A minibinder against a DUF2877 domain-containing protein

The target is a DUF2877 domain-containing protein from Eubacteriales, and the sequence used here may represent only one domain of it.

Target sequence: MKVRVRICSRLYEALSEQTLEGTLHSCFHRAMNMAYENGLVTFLAKEKSLQPFSLNLDWSGDFMFVKELVRSRGTEMRLNLQGLWIGTYQVFEFETFEILNLKKRQSEILNPAAANFIRSFLSHQEEKGIHGLIEGRTEDVFSAFLASRIEAFREAVQNGERETAVYAAGQLAGGGPGLTPSSDDFLCGYIVSWPENYPWEGFAETVTGAAASRTNDVSGSLLKHAGEGMFSEDVLGLLEGFANCDTEQIRTALKRVACFGSSSGCDFLTGMYYGVIDSNKMGGNRCGKA

The starting design is a minibinder of 83 residues: GSDDDEELNKEIFEEMVDKIREMIEDGATADEVKEFVESSEDFYIKSETDWLLQIKSKNLPAAQIRVYQDPEGKLYIFPVEPF

Modelled complex:
Amino acid sequence: MKVRVRICSRLYEALSEQTLEGTLHSCFHRAMNMAYENGLVTFLAKEKSLQPFSLNLDWSGDFMFVKELVRSRGTEMRLNLQGLWIGTYQVFEFETFEILNLKKRQSEILNPAAANFIRSFLSHQEEKGIHGLIEGRTEDVFSAFLASRIEAFREAVQNGERETAVYAAGQLAGGGPGLTPSSDDFLCGYIVSWPENYPWEGFAETVTGAAASRTNDVSGSLLKHAGEGMFSEDVLGLLEGFANCDTEQIRTALKRVACFGSSSGCDFLTGMYYGVIDSNKMGGNRCGKA
Amino acid sequence: GSDDDEELNKEIFEEMVDKIREMIEDGATADEVKEFVESSEDFYIKSETDWLLQIKSKNLPAAQIRVYQDPEGKLYIFPVEPF
């Protein structure tokens, strides 16, 4: 099939240097993951927002047919700038590339108003995942457990207790159902709220690294990308909306982020809410930092 | 062939879920569940913390079993089946 592609710049660069070889890791109707020696590559259908180390195909089909091809043509998958092969069969032929840089460029602490926008938006969302914690709701098993562990993590960060913060992140990892557990999404959102190397050098990388080693491959990949400052295009659009003080862009981006997964987008926004609060408390104490 | 292997591996996964669920209903501790999983040829402990066991299948790399423990020691099982 001939397709137009939107692609993460780091994946494009990797494919320009070599063919990636691997196997089918997981397959869903509108997404699939290829496992290769250094992690996962995510394939996304047309309507999905671009993610780190992923590509969107201008294609309306169902990825579940790939499971049948793997059964009939062999398990080896090869990916390069010309397309995707299963064995000798070319599944996709890539016609054009739109290359997007998904590296966060924000260098300043977010305005405290961002927390108000996030909280207000979440107050109108369906009660799934952990965003109810913002309003003090801890009545289900996961919310009660995650609340105390989230507080321990946040307290360690705010107190500058680096080893304790890293340990607490590892204790949070994998907390919640599904391939993107609520606690892992929380950590990614928390991390996005901090400028590079704040509150200390290596914060993002060491926190996400501790959690990534203690969760599943899919969520672990997202955590590792967050540690490198890589986020979805929707998250970057939200950050841009906050930086521009553009209420319409903010509202649109909040809706797009919240649509990720069943509860994962709202769990991410919960982490972002607390990250904005905590970074502003510490930023206020560090007066004059850029 | 590979269709038979995949169906067998799914049955092995579902059987492990059912056995752990039964152990939980019978009042097993997190350590007892961990020891049972470690005795299996087909599963291993990917990660453990003071409240969560993450159990992986050797034969279904995307599949996982999570066992959570509340403050009272009660266990909850959540399988993750991407098949």

The site on the target centers on a glycine-rich loop running from Ala173 to Pro181. Around it lie a helix bearing Phe142, Phe145 and Arg149, a stretch from Ser213 to Asp217, a strand bearing His25 and Phe28, and a helix bearing Lys67 and Arg71. All structures and binding effects described here, however plausible, are computed predictions and not measurements. Each variant mutates the binder and is compared with the working design, the best one so far.

The first variant combines Leu52Glu, Arg66Tyr and Phe78Leu. In the starting binder, Leu52 rests on target Gly174, Arg66 hydrogen-bonds to the backbone of target Gly176 and Gly178, and Phe78 lies against target Phe142. With these mutations in place, the binder is predicted to underperform the working design. No reliable binding mode emerges. Losing the arginine's hydrogen bonds or putting a charge against the loop could each be costly, but the effects cannot be separated.

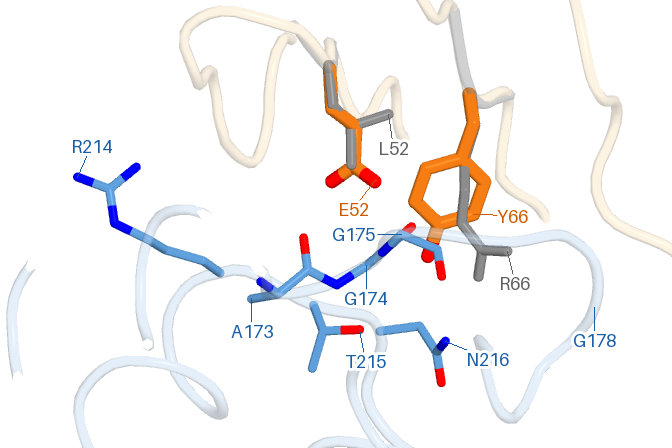
Arg66Tyr and Leu52Glu laid onto the earlier pose near target Gly174, Gly178 and Arg214, with old side chains gray, new ones orange and target residues blue. Only one of the repeated predictions is pictured each time, with dashes for its possible hydrogen bonds; the description keeps to bonds found in a majority of the models.

Glu81Arg reverses the charge of a binder loop residue that has no lasting contact with the target. After this mutation, the modelled complex holds about as well as before. The arginine finds no steady partner either, which probably explains the indifference, although neighboring Pro82 loses its contact with target Phe28. Glu81 is retained.

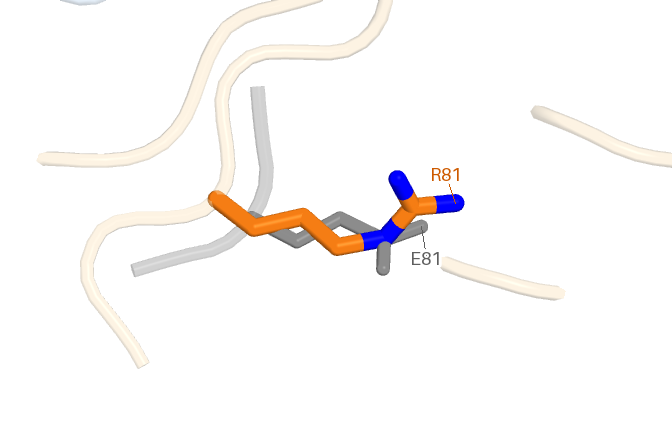
Glu81Arg, with no target residue close enough to be drawn.

Phe78Tyr adds a hydroxyl to the ring in the binder's fourth strand that meets target Phe142. The predicted outcome is no real change in binding. Tyrosine keeps the aromatic contact, suggesting that either ring serves, while binder Glu48 loses a backbone hydrogen bond to target Arg214. The working design is unchanged.

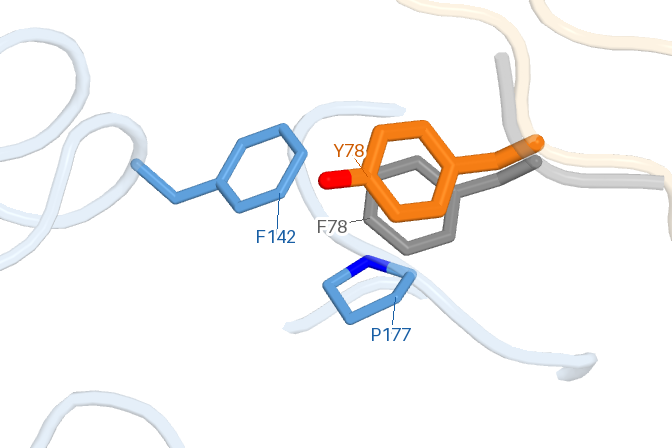
Phe78Tyr beside target Phe142 and Pro177.

Leu52Phe enlarges the side chain in the binder's second strand that sits on target Gly174. Compared with the working design, it is predicted to reduce affinity. The binder cannot be placed with confidence, and leucine stays. Glycine lets a partner approach the backbone closely, and a rigid ring may be too bulky for that space.

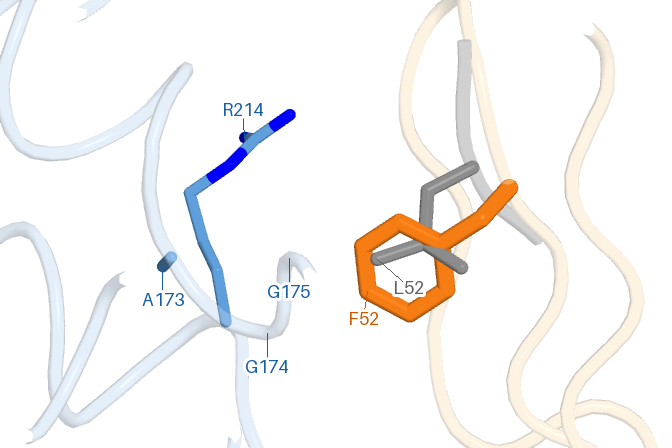
Leu52Phe near target Ala173, Gly174, Gly175 and Arg214.

Gln69Pro alters a residue in the binder's third strand that only grazes target Phe145. Our model suggests that it hinders recognition of the target. No dependable pose is found, and the mutation is dropped. Proline lacks an amide hydrogen and restricts the backbone, so it probably distorts the strand between binder Tyr68 and Asp70, both of which touch the target.

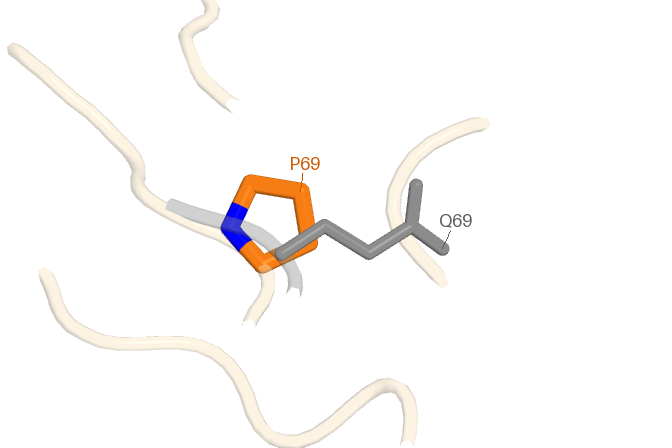
Gln69Pro, with no target residue near enough to appear.

Trp51Tyr, Gln54Leu and Val80His come together. Binder Trp51 lies against target Phe145, Leu146, Arg149 and Gly175 and hydrogen-bonds to the Gln171 backbone. Binder Gln54 bonds to the backbone of target Arg214, and Val80 covers target Gly178 and Leu179. In this variant, predicted binding is about as strong as in the working design.

Tyr51 keeps target Phe145, Arg149 and Gln171 and adds a hydrogen bond to the Leu172 backbone. Leu54 leans on target Thr215, His80 keeps target Leu179, and binder Gln64 settles against target Asn216. The new contacts may offset the lost ones, but the mutations are not kept.

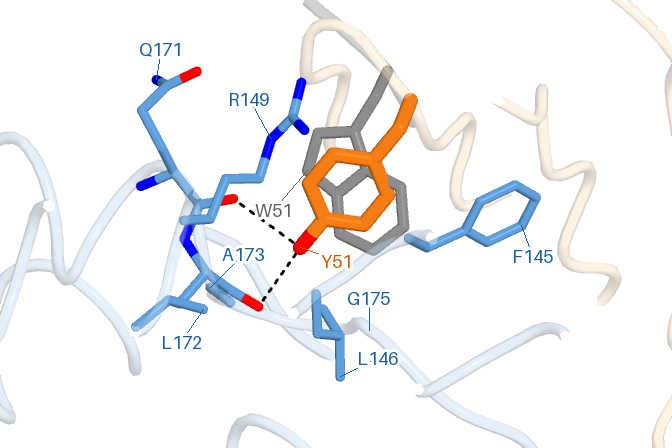
Trp51Tyr among target Phe145, Leu146, Arg149, Gln171 and Leu172.

Asp50Ser removes the binder loop carboxylate that forms a salt bridge with target Arg149. With serine in place, the binder is expected to fall short of the working design. It has no well-defined pose, and aspartate stays. A short, neutral serine cannot supply the opposite charge, so the salt bridge seems to help anchor this loop.

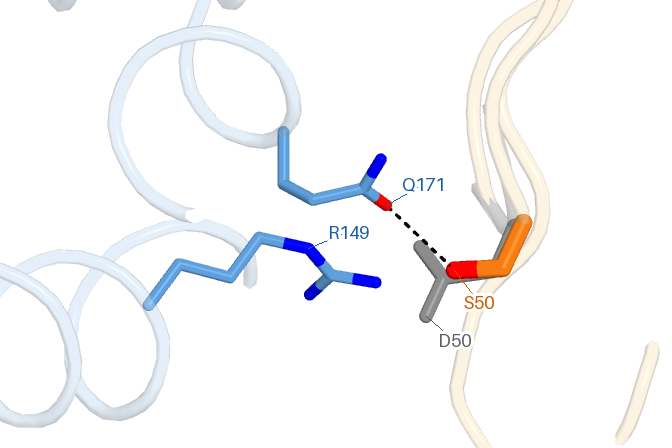
Asp50Ser near target Arg149 and Gln171.

Gln64Ile replaces a polar residue in the binder's third strand that just brushes target Asn216. Owing to this mutation, the modelled complex strengthens greatly, and the variant becomes the working design. Isoleucine also barely reaches Asn216, so the contacts do not explain the gain. Its branched side chain favors strand geometry and may steady the segment carrying binder Arg66 and Tyr68.

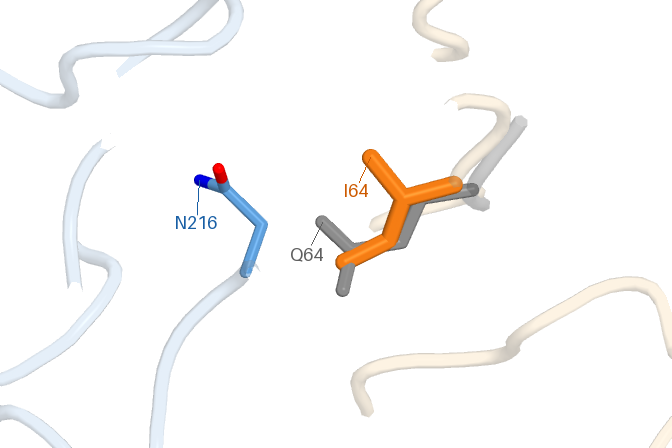
Gln64Ile beside target Asn216.

Pro61Arg changes a binder loop residue in faint contact with target His25 and Asp217. The predicted outcome is a loss of binding. Arginine lies against His25 and hydrogen-bonds to target Thr23 and the Leu24 backbone, while binder Ala62 loses target Ser26. The added bonds may not repay the loss of proline's rigidity, and proline is kept.

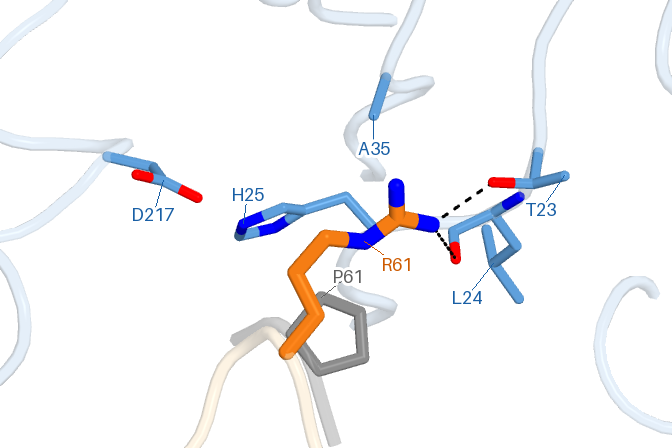
Pro61Arg near target Thr23, Leu24, His25 and Asp217.

Another variant joins Lys46Ala, Leu52Pro and Ala62Leu. Binder Lys46 skims target Ser213 and Thr215, Leu52 rests on target Gly174, and Ala62 fits against target His25 and Ser26. Compared with the working design, the combination is predicted to reduce affinity sharply. It yields no trustworthy pose and is discarded. Proline could disrupt the second strand and leucine could crowd His25, though no single mutation can be blamed.

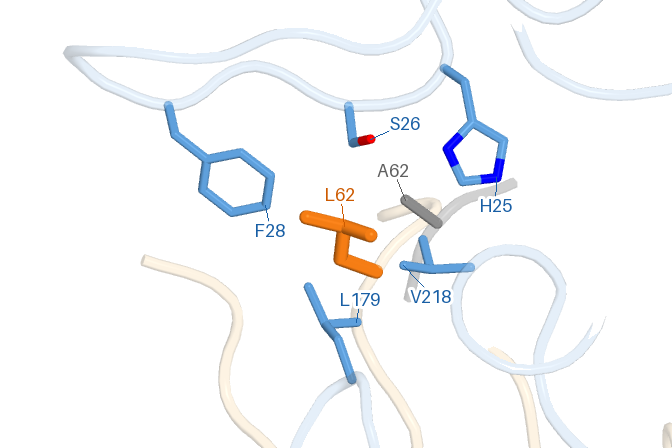
Ala62Leu near target His25, Ser26 and Phe28.

Ala62Asn changes only the small binder residue against target His25 and Ser26. Our model suggests that it impairs recognition. Asparagine touches His25 and hydrogen-bonds to its backbone, but no longer rests on Ser26. This spot may favor a small side chain over an extra polar bond, and alanine remains.

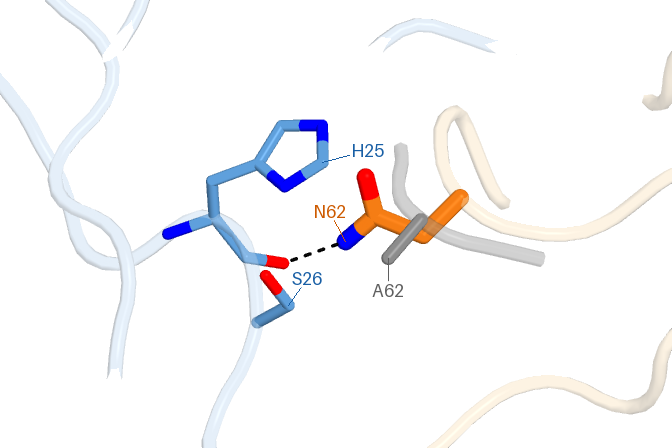
Ala62Asn beside target His25 and Ser26.

Ile64Leu, Glu72Lys and Phe78Tyr are made together. Binder Ile64 hardly meets target Asn216, Glu72 has no steady partner, and Phe78 lies on target Phe142. In this variant, predicted binding is stronger than in the working design, and all three mutations are carried forward. Leu64 now packs against Asn216, Lys72 remains free, and Tyr78 keeps Phe142. The closer fit at position 64 is a possible cause, since Phe78Tyr alone made little difference earlier, but nothing isolates it from the charge reversal.

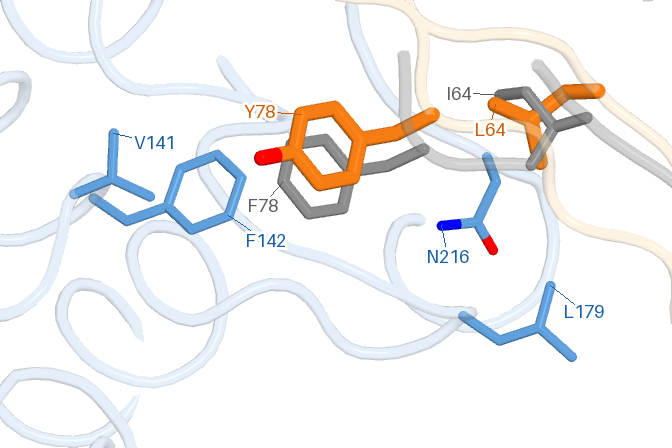
Ile64Leu and Phe78Tyr with target Asn216, Leu179, Val141 and Phe142.

Pro82Val alters the residue near the binder's C-terminus that touches target Phe28. With valine in place, the binder is predicted to outperform the working design, and it takes over that role. Val82 reaches both Phe28 and target Leu179, and binder Phe83 gains a backbone hydrogen bond to target Lys67. Fuller hydrophobic contact and a freer backbone may outweigh the accompanying losses, binder Ser47's bond to target Arg214 and Ala62's contact with target Ser26.

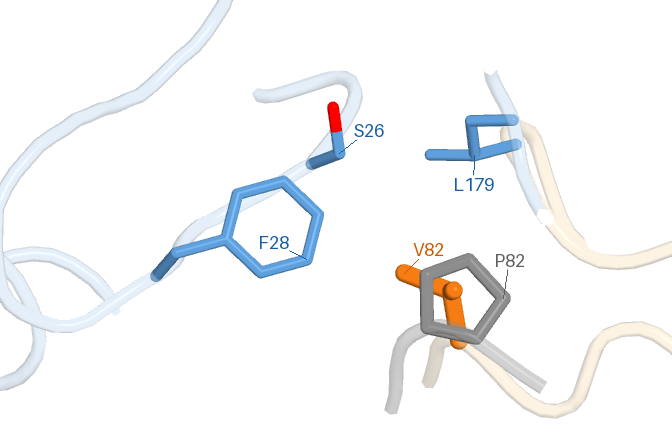
Pro82Val near target Ser26, Phe28 and Leu179.

Gln54Ala, Leu64Ile and Tyr78His alter binder residues that respectively bond to the backbone of target Arg214, rest on target Asn216 and lie against target Phe142. Owing to these mutations, the modelled complex weakens greatly, and they are rejected. Ala54 scarcely reaches Arg214, while Ile64 and His78 keep their partners. Binder Pro61 also loses its packing on target His25, as does Arg66 on target Pro181. The truncation at 54 and the more polar ring at 78 are both plausible causes.

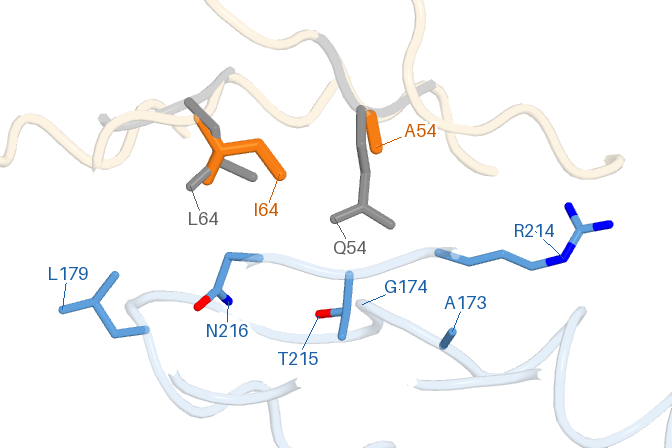
Gln54Ala and Leu64Ile near target Arg214, Thr215 and Asn216.

Leu52Met returns to the binder residue on target Gly174. The predicted outcome is essentially unchanged binding, and leucine is retained. Methionine keeps the contact while others shift: binder Ser47 regains the backbone of target Arg214, Gln54 switches from that backbone to Thr215, and Leu64 loses target Asn216. A flexible aliphatic chain apparently fits where phenylalanine does not.

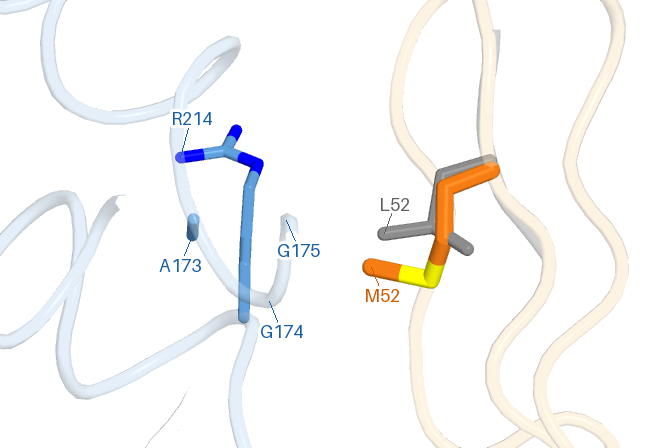
Leu52Met near target Ala173, Gly174, Gly175 and Arg214.

Tyr68Leu, Asp70Ile and Tyr78Val put aliphatic residues in the binder's third and fourth strands. Tyr68 lies against target Phe142, Phe145 and Gly175 and hydrogen-bonds to the backbone of Gly174 and Gly176. Binder Asp70 touches target Phe145, and Tyr78 touches target Phe142. Compared with the working design, the set is predicted to lower affinity greatly, and it is not kept.

Leu68 retains only target Phe142, Ile70 meets target Val141 and Phe145, and Val78 shifts to target Pro177. Binder Lys56 gains a salt bridge with target Asp217, but Pro61 and Ala62 lose target His25. Losing the rings and the hydrogen bonds to the glycine loop probably matters, although the mutations are not tested separately.

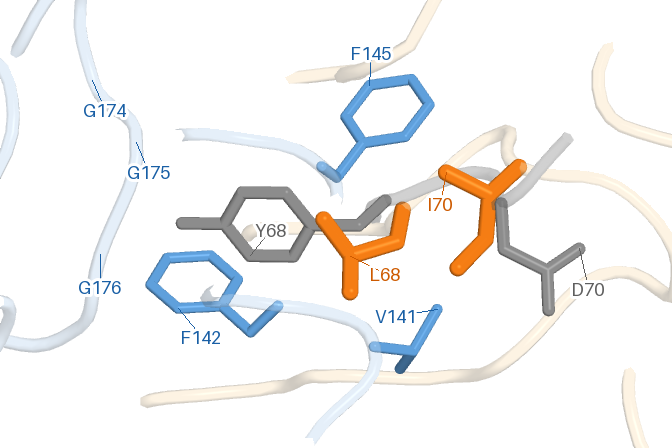
Tyr68Leu and Asp70Ile with target Val141, Phe142, Phe145 and Gly174 to Gly176.

Ser2Leu changes a residue at the binder's N-terminus that lightly touches target Arg71. Our model suggests that it has little effect on recognition. Leucine rests on Arg71 and target Thr75, but contact from a probably mobile terminus may be worth little. Serine stays.

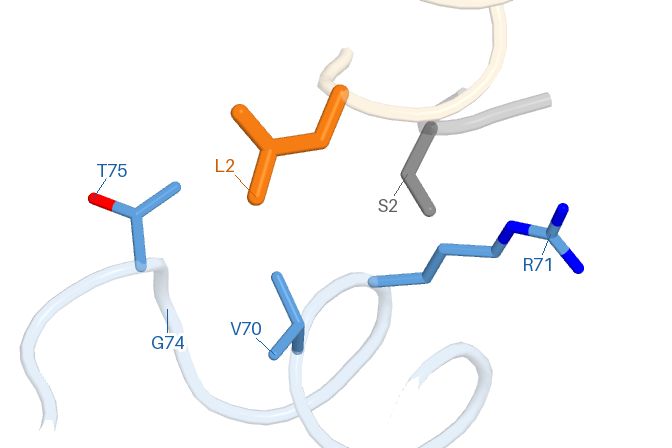
Ser2Leu near target Arg71 and Thr75, with the old binder laid onto the new pose.

The best design overall is the Pro82Val variant, which differs from the start by Gln64Leu, Glu72Lys, Phe78Tyr and Pro82Val. Its interface is modelled with confidence, and it is predicted to bind far better than the starting design.

Final sequence: GSDDDEELNKEIFEEMVDKIREMIEDGATADEVKEFVESSEDFYIKSETDWLLQIKSKNLPAALIRVYQDPKGKLYIYPVEVF

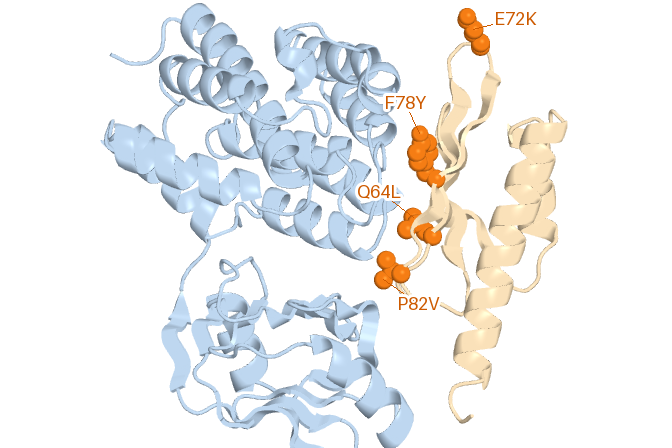
The final complex, with the target pale blue, the binder pale orange and the side chains that differ from the start as orange spheres.

The predictions favor a binder that offers hydrogen bonds to the backbone of the target's glycine loop and covers the hydrophobic residues around it. Binder Arg66 and Tyr68 supply those bonds, though they were changed only alongside other residues. Aromatic rings at binder positions 51, 68 and 78 meet target Phe142 and Phe145, while Asp50 provides the negative charge for target Arg149. Leucine or methionine suits position 52, isoleucine or leucine suits 64, and valine at 82 spans target Phe28 and Leu179. Near target His25, the binder fares best with Pro61 and a small Ala62.

The predictions disfavor proline within the binder's strands, an aromatic ring at 52, removal of the charge at 50, and larger polar residues at 61 or 62, even when these add hydrogen bonds. The peripheral changes at positions 2 and 81 offer no predicted gain.